# Fitting a minibinder to a Bacillaceae monooxygenase family protein

The target is an antibiotic biosynthesis monooxygenase family protein from Bacillaceae, possibly a single domain of it. The site spans a helical surface and neighbouring strands and loops, mixing hydrophobic side chains with acidic ones.

Target sequence: MVTEQATLIIKQDLVSEFVVAIGEAFPLLINNAGYLSHQLMQSIEFPNHFLLIVQWATLEDHVNGFIGSSQFSKWEQRIKHFFSEEPTVLHYYMIQ

The starting design is a helical minibinder of 81 residues: QESYEDILSEARRALQDLYRQVKRDHPDSRAVERAAVEMIRYYSRFRWRFGEAKSAEDARRYLDEFLREARREFRREGLLQ

The predicted pose of the binder on its target:
Amino acid sequence: MVTEQATLIIKQDLVSEFVVAIGEAFPLLINNAGYLSHQLMQSIEFPNHFLLIVQWATLEDHVNGFIGSSQFSKWEQRIKHFFSEEPTVLHYYMIQ
Amino acid sequence: QESYEDILSEARRALQDLYRQVKRDHPDSRAVERAAVEMIRYYSRFRWRFGEAKSAEDARRYLDEFLREARREFRREGLLQ
């Protein structure tokens, strides 16, 4: 299992629209092979900062979905215009 | 003149080919996993810069930089010559 952590910084005037749009776009994420679950969290200190946490069954599934999936490309097209800067994406193995 | 879509399609194919080659040659390598997550980060940066490109020439330059960085990462891990 691999955890993807995406830090999303949203244009200040588009936060409410972003929450609606990403909620509507989640089926495109869910329909990727190897998807297990996700959580979207909003920062208390900076309300335009979000963490998207996605669990993938394997790293290979995530790589194949990211590179080759039209669903993932459509996902990006729906939400990328909300970002004020490049998302930061990191990956983690579960240790415990 | 090369279109933005042609450049993006090339990026995806080149990345898929590189990953498939390396995975085939090193099927259970932890080094492949490390290089693959770095490749995702480089591709994400390319996609961001690509979306801000002012011309197809700039977009081509960003693709060439991405491919060099991705190949360098795989070489650093001993996965490419």

Every structure and binding outcome here is computed, not measured. Each mutant is made from, and compared with, the best design so far, called the parent. Edits always refer to the binder.

## Helix 2 beside target Tyr93

Assuming the binder acquires Arg30→Tyr, the complex is predicted to be about as stable as before. The arginine rests against target Tyr93, whereas the tyrosine finds no lasting partner. That contact seems dispensable in this design, and the parent stays.

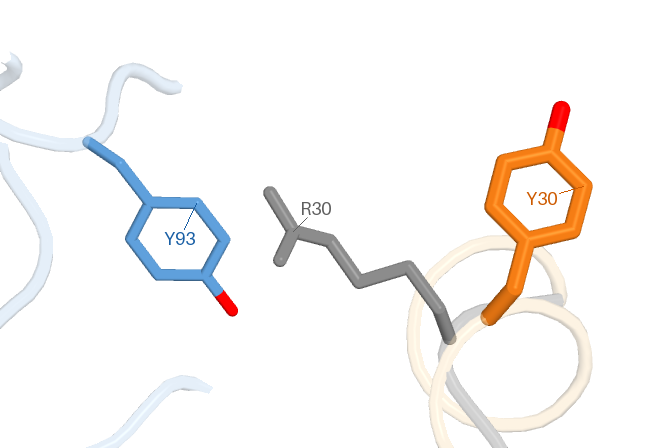
Arg30→Tyr beside target Tyr93, with the old side chain gray, the new one orange and target residues blue. Each close-up shows one of several predicted models, with close polar atoms joined by dashes; only those that persist from model to model count as bonds in the text.

Introduce Glu33→Asp and Val37→Ala, and what you get is an improvement in predicted binding. Both side chains shorten and let go of target Leu59, but Asp33 keeps the hydrogen bond to target Tyr93, and Ala37 still meets target His91. Smaller residues may let helix 2 settle more comfortably, though neither edit can be credited alone. Both are carried forward.

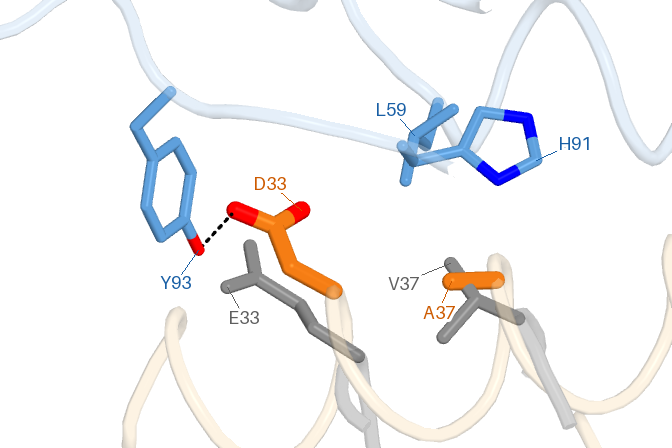
Glu33→Asp and Val37→Ala with target Leu59, His91 and Tyr93.

## The target's helical surface

If Gln16→Met is introduced on helix 1, the computed verdict for binding is essentially no change. Glutamine lies against target Ile67, while methionine also reaches target Val63 and Gly68, and binder Asp33 picks up target Leu59. Broader contact brings no clear benefit, so the parent keeps glutamine.

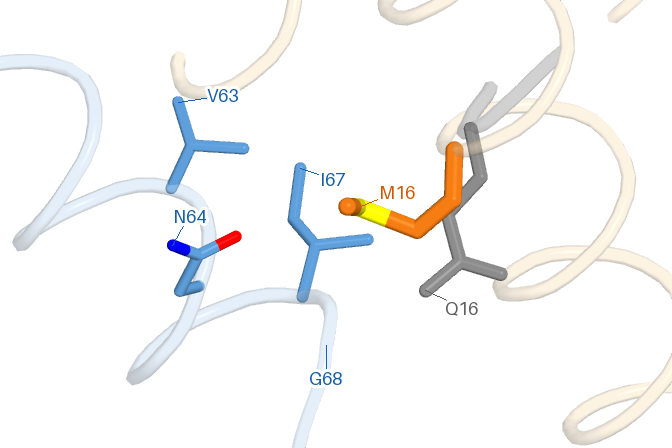
Gln16→Met with target Val63, Asn64, Ile67 and Gly68.

Should Met39→Ala and Ile40→Ala be adopted, the target is expected to be held more weakly. On helix 2, Ile40 nestles among target His62, Val63, Phe66 and His91, a patch that alanine only grazes. Met39 has just a faint touch on target Val63 and Ile67 to lose. Reduced hydrophobic packing is the likely cost, though the two edits are not separated here.

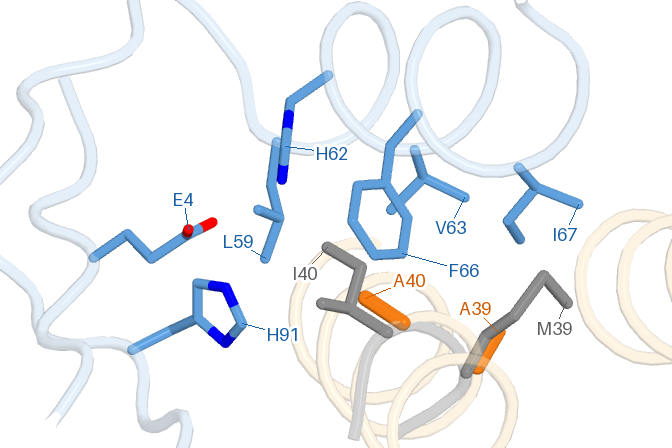
Met39→Ala and Ile40→Ala amid target residues including His62, Val63, Phe66, Ile67 and His91.

The modelled interface after Arg47→Ala is plausibly less stable. This helix 2 arginine forms a salt bridge with target Glu76 and a backbone hydrogen bond with target Lys80. Both disappear, as does binder Ile40's contact with target Phe66. A long, positive side chain appears to suit this acidic spot, and the parent retains it.

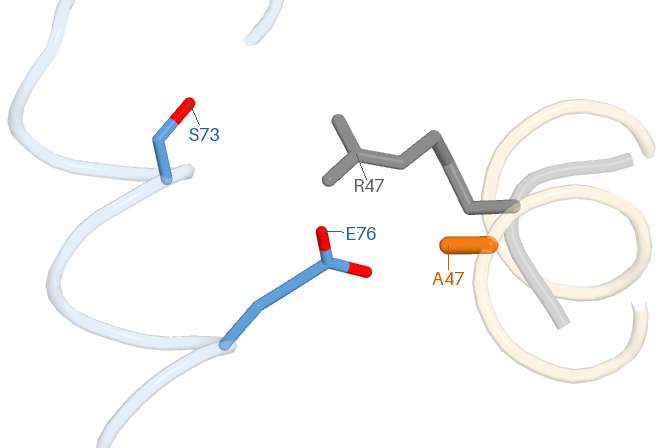
Arg47→Ala with target Ser73 and Glu76.

For Ala36→Phe, the predicted consequence is that binding improves. From helix 2, alanine reaches only target Leu59, while the ring extends across Leu59, Glu60 and Val63, probably covering more nonpolar surface.

Helix 1 adjusts too. Binder Arg12 trades target Ile67 for Gly68 and a hydrogen bond to Ser73. Binder Leu15 gains target Val63 as binder Tyr19 leaves it, and binder Gln16 comes off target Ile67. This mutant becomes the parent.

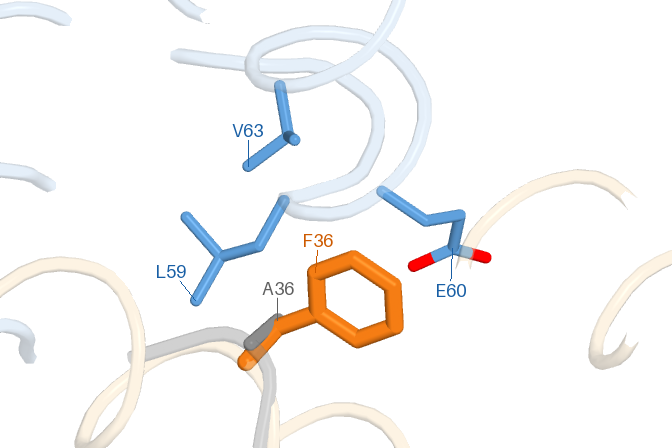
Ala36→Phe with target Leu59, Glu60 and Val63.

Assuming the binder acquires Phe36→Leu and Asp64→Arg, the complex is predicted to be far less stable. Leucine keeps target Leu59 and Glu60 but misses Val63. Binder position 64, on helix 3, has no steady target contact either way.

Helix 1 loses Arg12's hydrogen bond to target Ser73, along with its links to target Asp61: a hydrogen bond from Tyr19 and a salt bridge from Lys23. Leucine's shorter reach may matter, but so may the charge reversal.

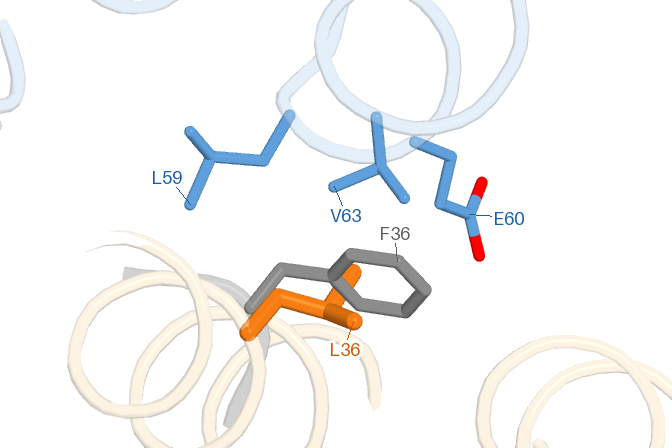
Phe36→Leu with target Leu59, Glu60 and Val63.

## Around target Gly68 and Tyr93

Introduce Gln16→Ile and Tyr62→Ile, and you get a steep decline in predicted binding. In this parent, Gln16 hydrogen-bonds to the backbone of target Gly68. Isoleucine can touch that glycine, but its side chain cannot make the bond. The links to target Asp61 go too, and binder Tyr19 leaves target Asn64. Position 62 on helix 3 has no lasting target partner, so any effect there is presumably indirect.

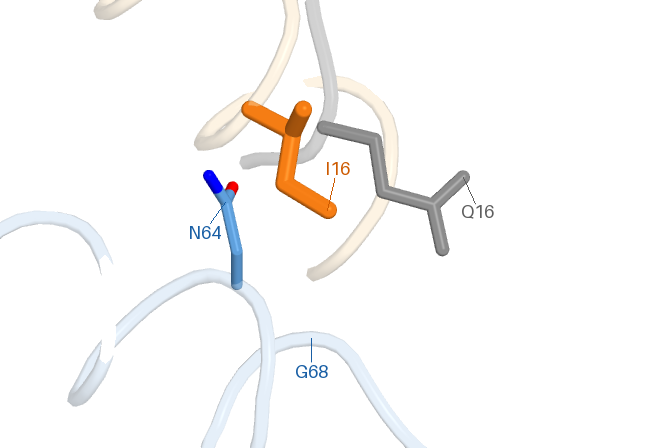
Gln16→Ile with target Asn64 and Gly68.

If Arg30→Thr is introduced, the computed verdict for binding is severe impairment. The short threonine loses target Tyr93, but so did tyrosine in the starting design, at no evident cost. The difference may lie in the changed parent or in wider shifts: here binder Leu15 leaves target Ile67, and the links to target Asp61 break.

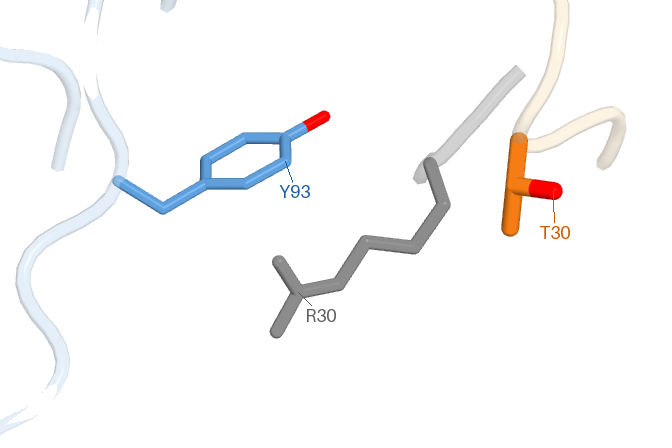
Arg30→Thr beside target Tyr93.

Should Arg12→Phe be adopted, the target is expected to be held much more weakly. Arginine runs along target Gly68 and Ser69 and hydrogen-bonds to Ser73, whereas phenylalanine keeps only Gly68. A ring with no hydrogen-bond donor seems a poor match for these serines. The links to target Asp61 also vanish, as does binder Ala37's contact with target His91.

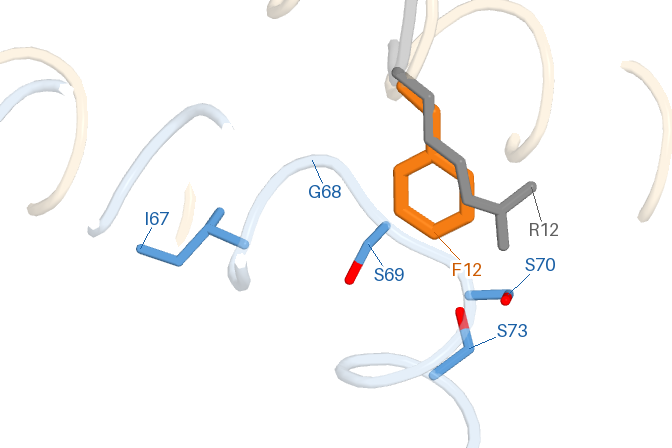
Arg12→Phe with target Ile67, Gly68, Ser69, Ser70 and Ser73.

The modelled interface after Gln16→Ile alone is far less stable. Isoleucine meets target Val63 instead of bonding to the Gly68 backbone, and the links to target Asp61 are lost. This edit is therefore costly even without Tyr62→Ile. Methionine's earlier tolerance may reflect its flexible, unbranched shape, or a parent that had no such hydrogen bond to lose.

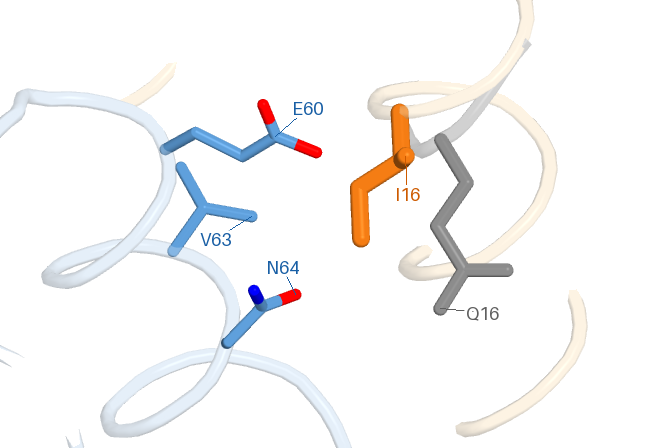
Gln16→Ile, with the old binder laid onto the new pose, near target Glu60, Val63 and Asn64.

## Helix 3 and the middle of helix 2

For Glu73→Arg, the predicted consequence is that binding worsens sharply. Neither side chain at this helix 3 position steadily touches the target, so direct contacts do not explain the result. Elsewhere, binder Tyr19 switches its hydrogen bond from target Asp61 to Glu60, and binder Lys23 loses its bridge to Asp61.

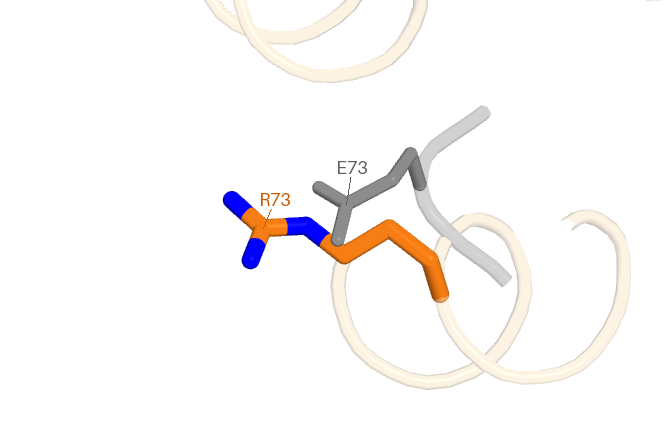
Glu73→Arg, with no target residue close enough to be drawn.

Assuming the binder acquires Met39→Ala alone, the complex is predicted to be much less stable. In this parent, methionine sits against target Val63, which alanine cannot reach, so it probably fills useful hydrophobic space. The links to target Asp61 disappear again. Binder Asp33 no longer crowds the like-charged target Glu60, but that relief is evidently not enough.

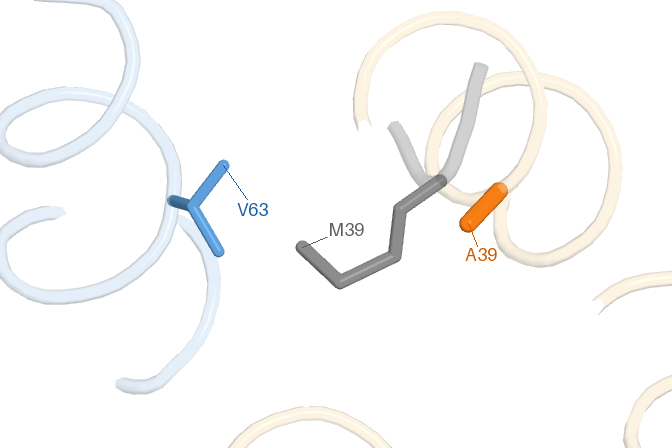
Met39→Ala beside target Val63.

## From the target's helices to its loops

Introduce Arg12→Phe with Ser44→Leu, and predicted binding declines. Phe12 again gives up target Ser69 and Ser73. On helix 2, Ser44 only skims target Glu86, Pro87 and Val89, while leucine settles against Phe72 and Val89. The drop is milder than with Phe12 alone, hinting at some compensation. Even so, the links to target Asp61 are lost, along with binder Leu15's contact with target Ile67.

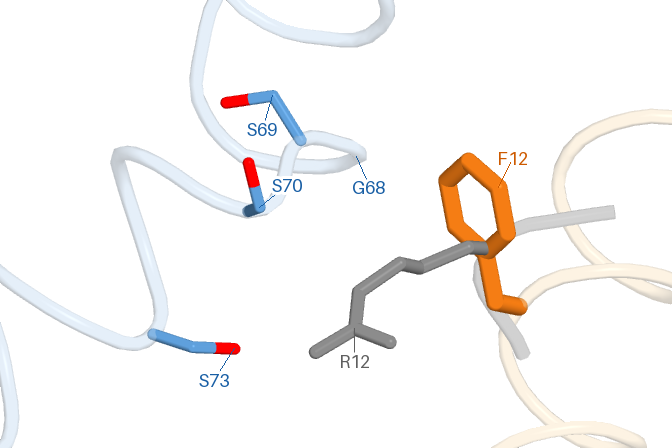
Arg12→Phe with target Gly68, Ser69, Ser70 and Ser73.

If Phe36→Leu and Glu52→Lys are introduced, the computed verdict for binding is impairment. Leucine again falls short of target Val63, and position 52 on helix 2 has no steady partner before or after. Binder Arg12 leaves target Gly68, and the links to target Asp61 break. Both Leu36 mutants suggest that the ring fits better, though each carries a second edit.

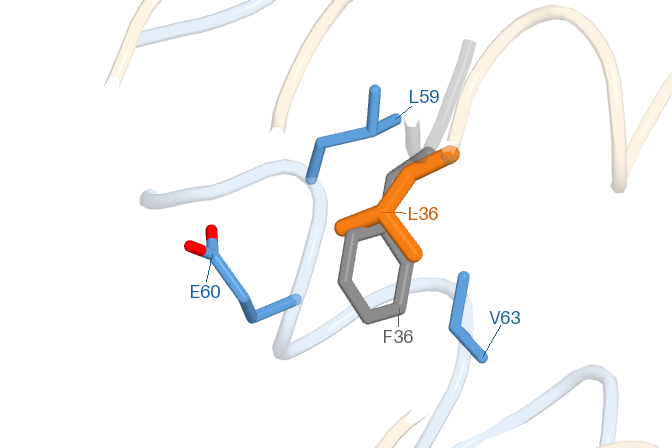
Phe36→Leu beside target Leu59, Glu60 and Val63.

Should Ser44→Leu and Gly51→Ala be adopted, the target is expected to be held more weakly. Leucine gains target Ile67, Phe72 and Val89, while position 51, farther along helix 2, merely brushes target Lys80 either way. Binder Leu15 loses target Val63 and Ile67, and binder Tyr19 loses its bond to target Asp61. Extra bulk on helix 2 may come at helix 1's expense.

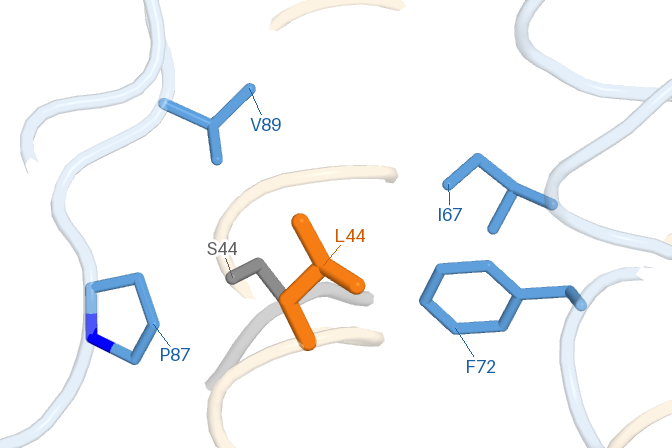
Ser44→Leu with target Ile67, Phe72, Pro87 and Val89.

The interface after Trp48→Asn is predicted to be far less stable. This helix 2 tryptophan spreads across target Lys80, Phe83, Glu85, Glu86 and Pro87, a surface that a small polar side chain is unlikely to cover. The mutant cannot be placed reliably on the target, so its new contacts are unknown.

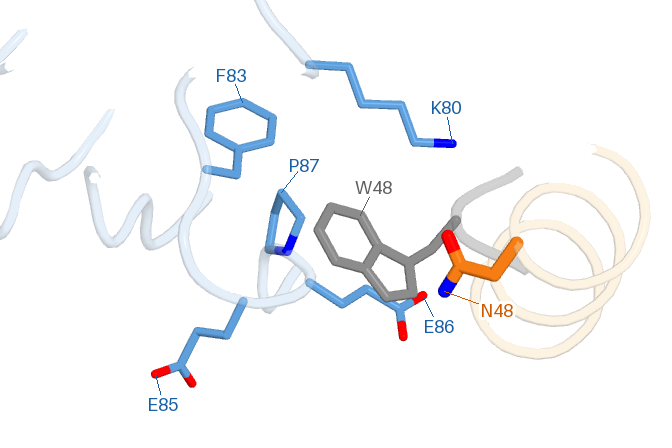
Trp48→Asn with target Lys80, Phe83, Glu85, Glu86 and Pro87.

For Ser44→Leu with Arg72→Ala, the predicted consequence is that binding worsens. Leucine again reaches target Ile67, Phe72 and Val89, while binder Leu15 loses Ile67 and the links to target Asp61 go. Binder position 72, on helix 3, makes no lasting contact in either form. Leu44 may compete with helix 1, but it is never tested alone.

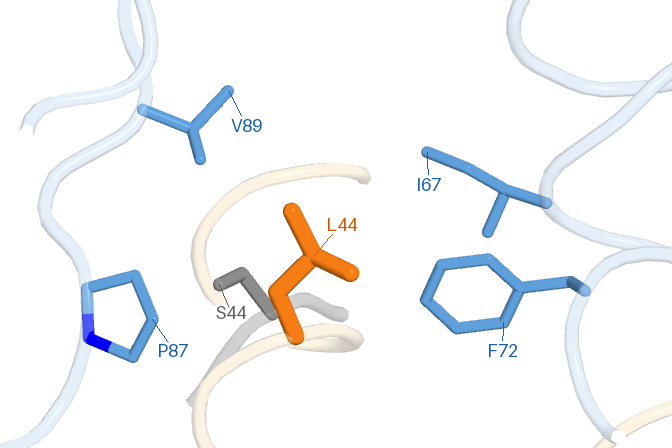
Ser44→Leu beside target Ile67, Phe72, Pro87 and Val89.

## The whole interface

The best design carries Glu33→Asp, Ala36→Phe and Val37→Ala. It is predicted to bind far better than the starting design, and its interface is modelled with confidence.

Final sequence: QESYEDILSEARRALQDLYRQVKRDHPDSRAVDRAFAEMIRYYSRFRWRFGEAKSAEDARRYLDEFLREARREFRREGLLQ

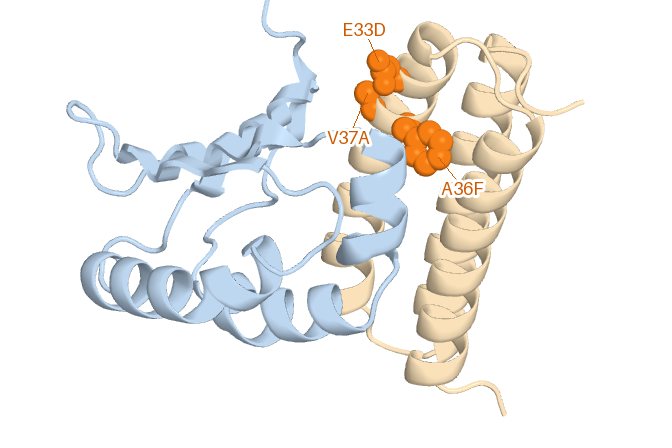
The final complex, with the target pale blue, the binder pale orange and side chains that differ from the start as orange spheres.

The predictions favor a hydrophobic centre on binder helix 2, with Phe36, Met39 and Ile40 covering the patch around target Leu59 and Val63. Beside them, they favor the compact pair Asp33 and Ala37, facing target Tyr93 and His91. Farther along, they favor a positive Arg47 for target Glu76 and a broad aromatic Trp48 against the loop around target Phe83.

On helix 1, they favor the hydrogen-bond donors Arg12 and Gln16, facing target Ser73 and Gly68. Binder Tyr19 and Lys23 engage target Asp61 in the best design, but those links vanish even after distant edits, so their loss may be a symptom of a shifted pose.

The predictions argue against shrinking the large hydrophobic residues, removing Arg47, or installing Phe12, Ile16, Thr30 or Arg73. Nor do they reward added contact for its own sake: Met16 and Leu44 both touch more of the target, yet no mutant carrying either beats its parent.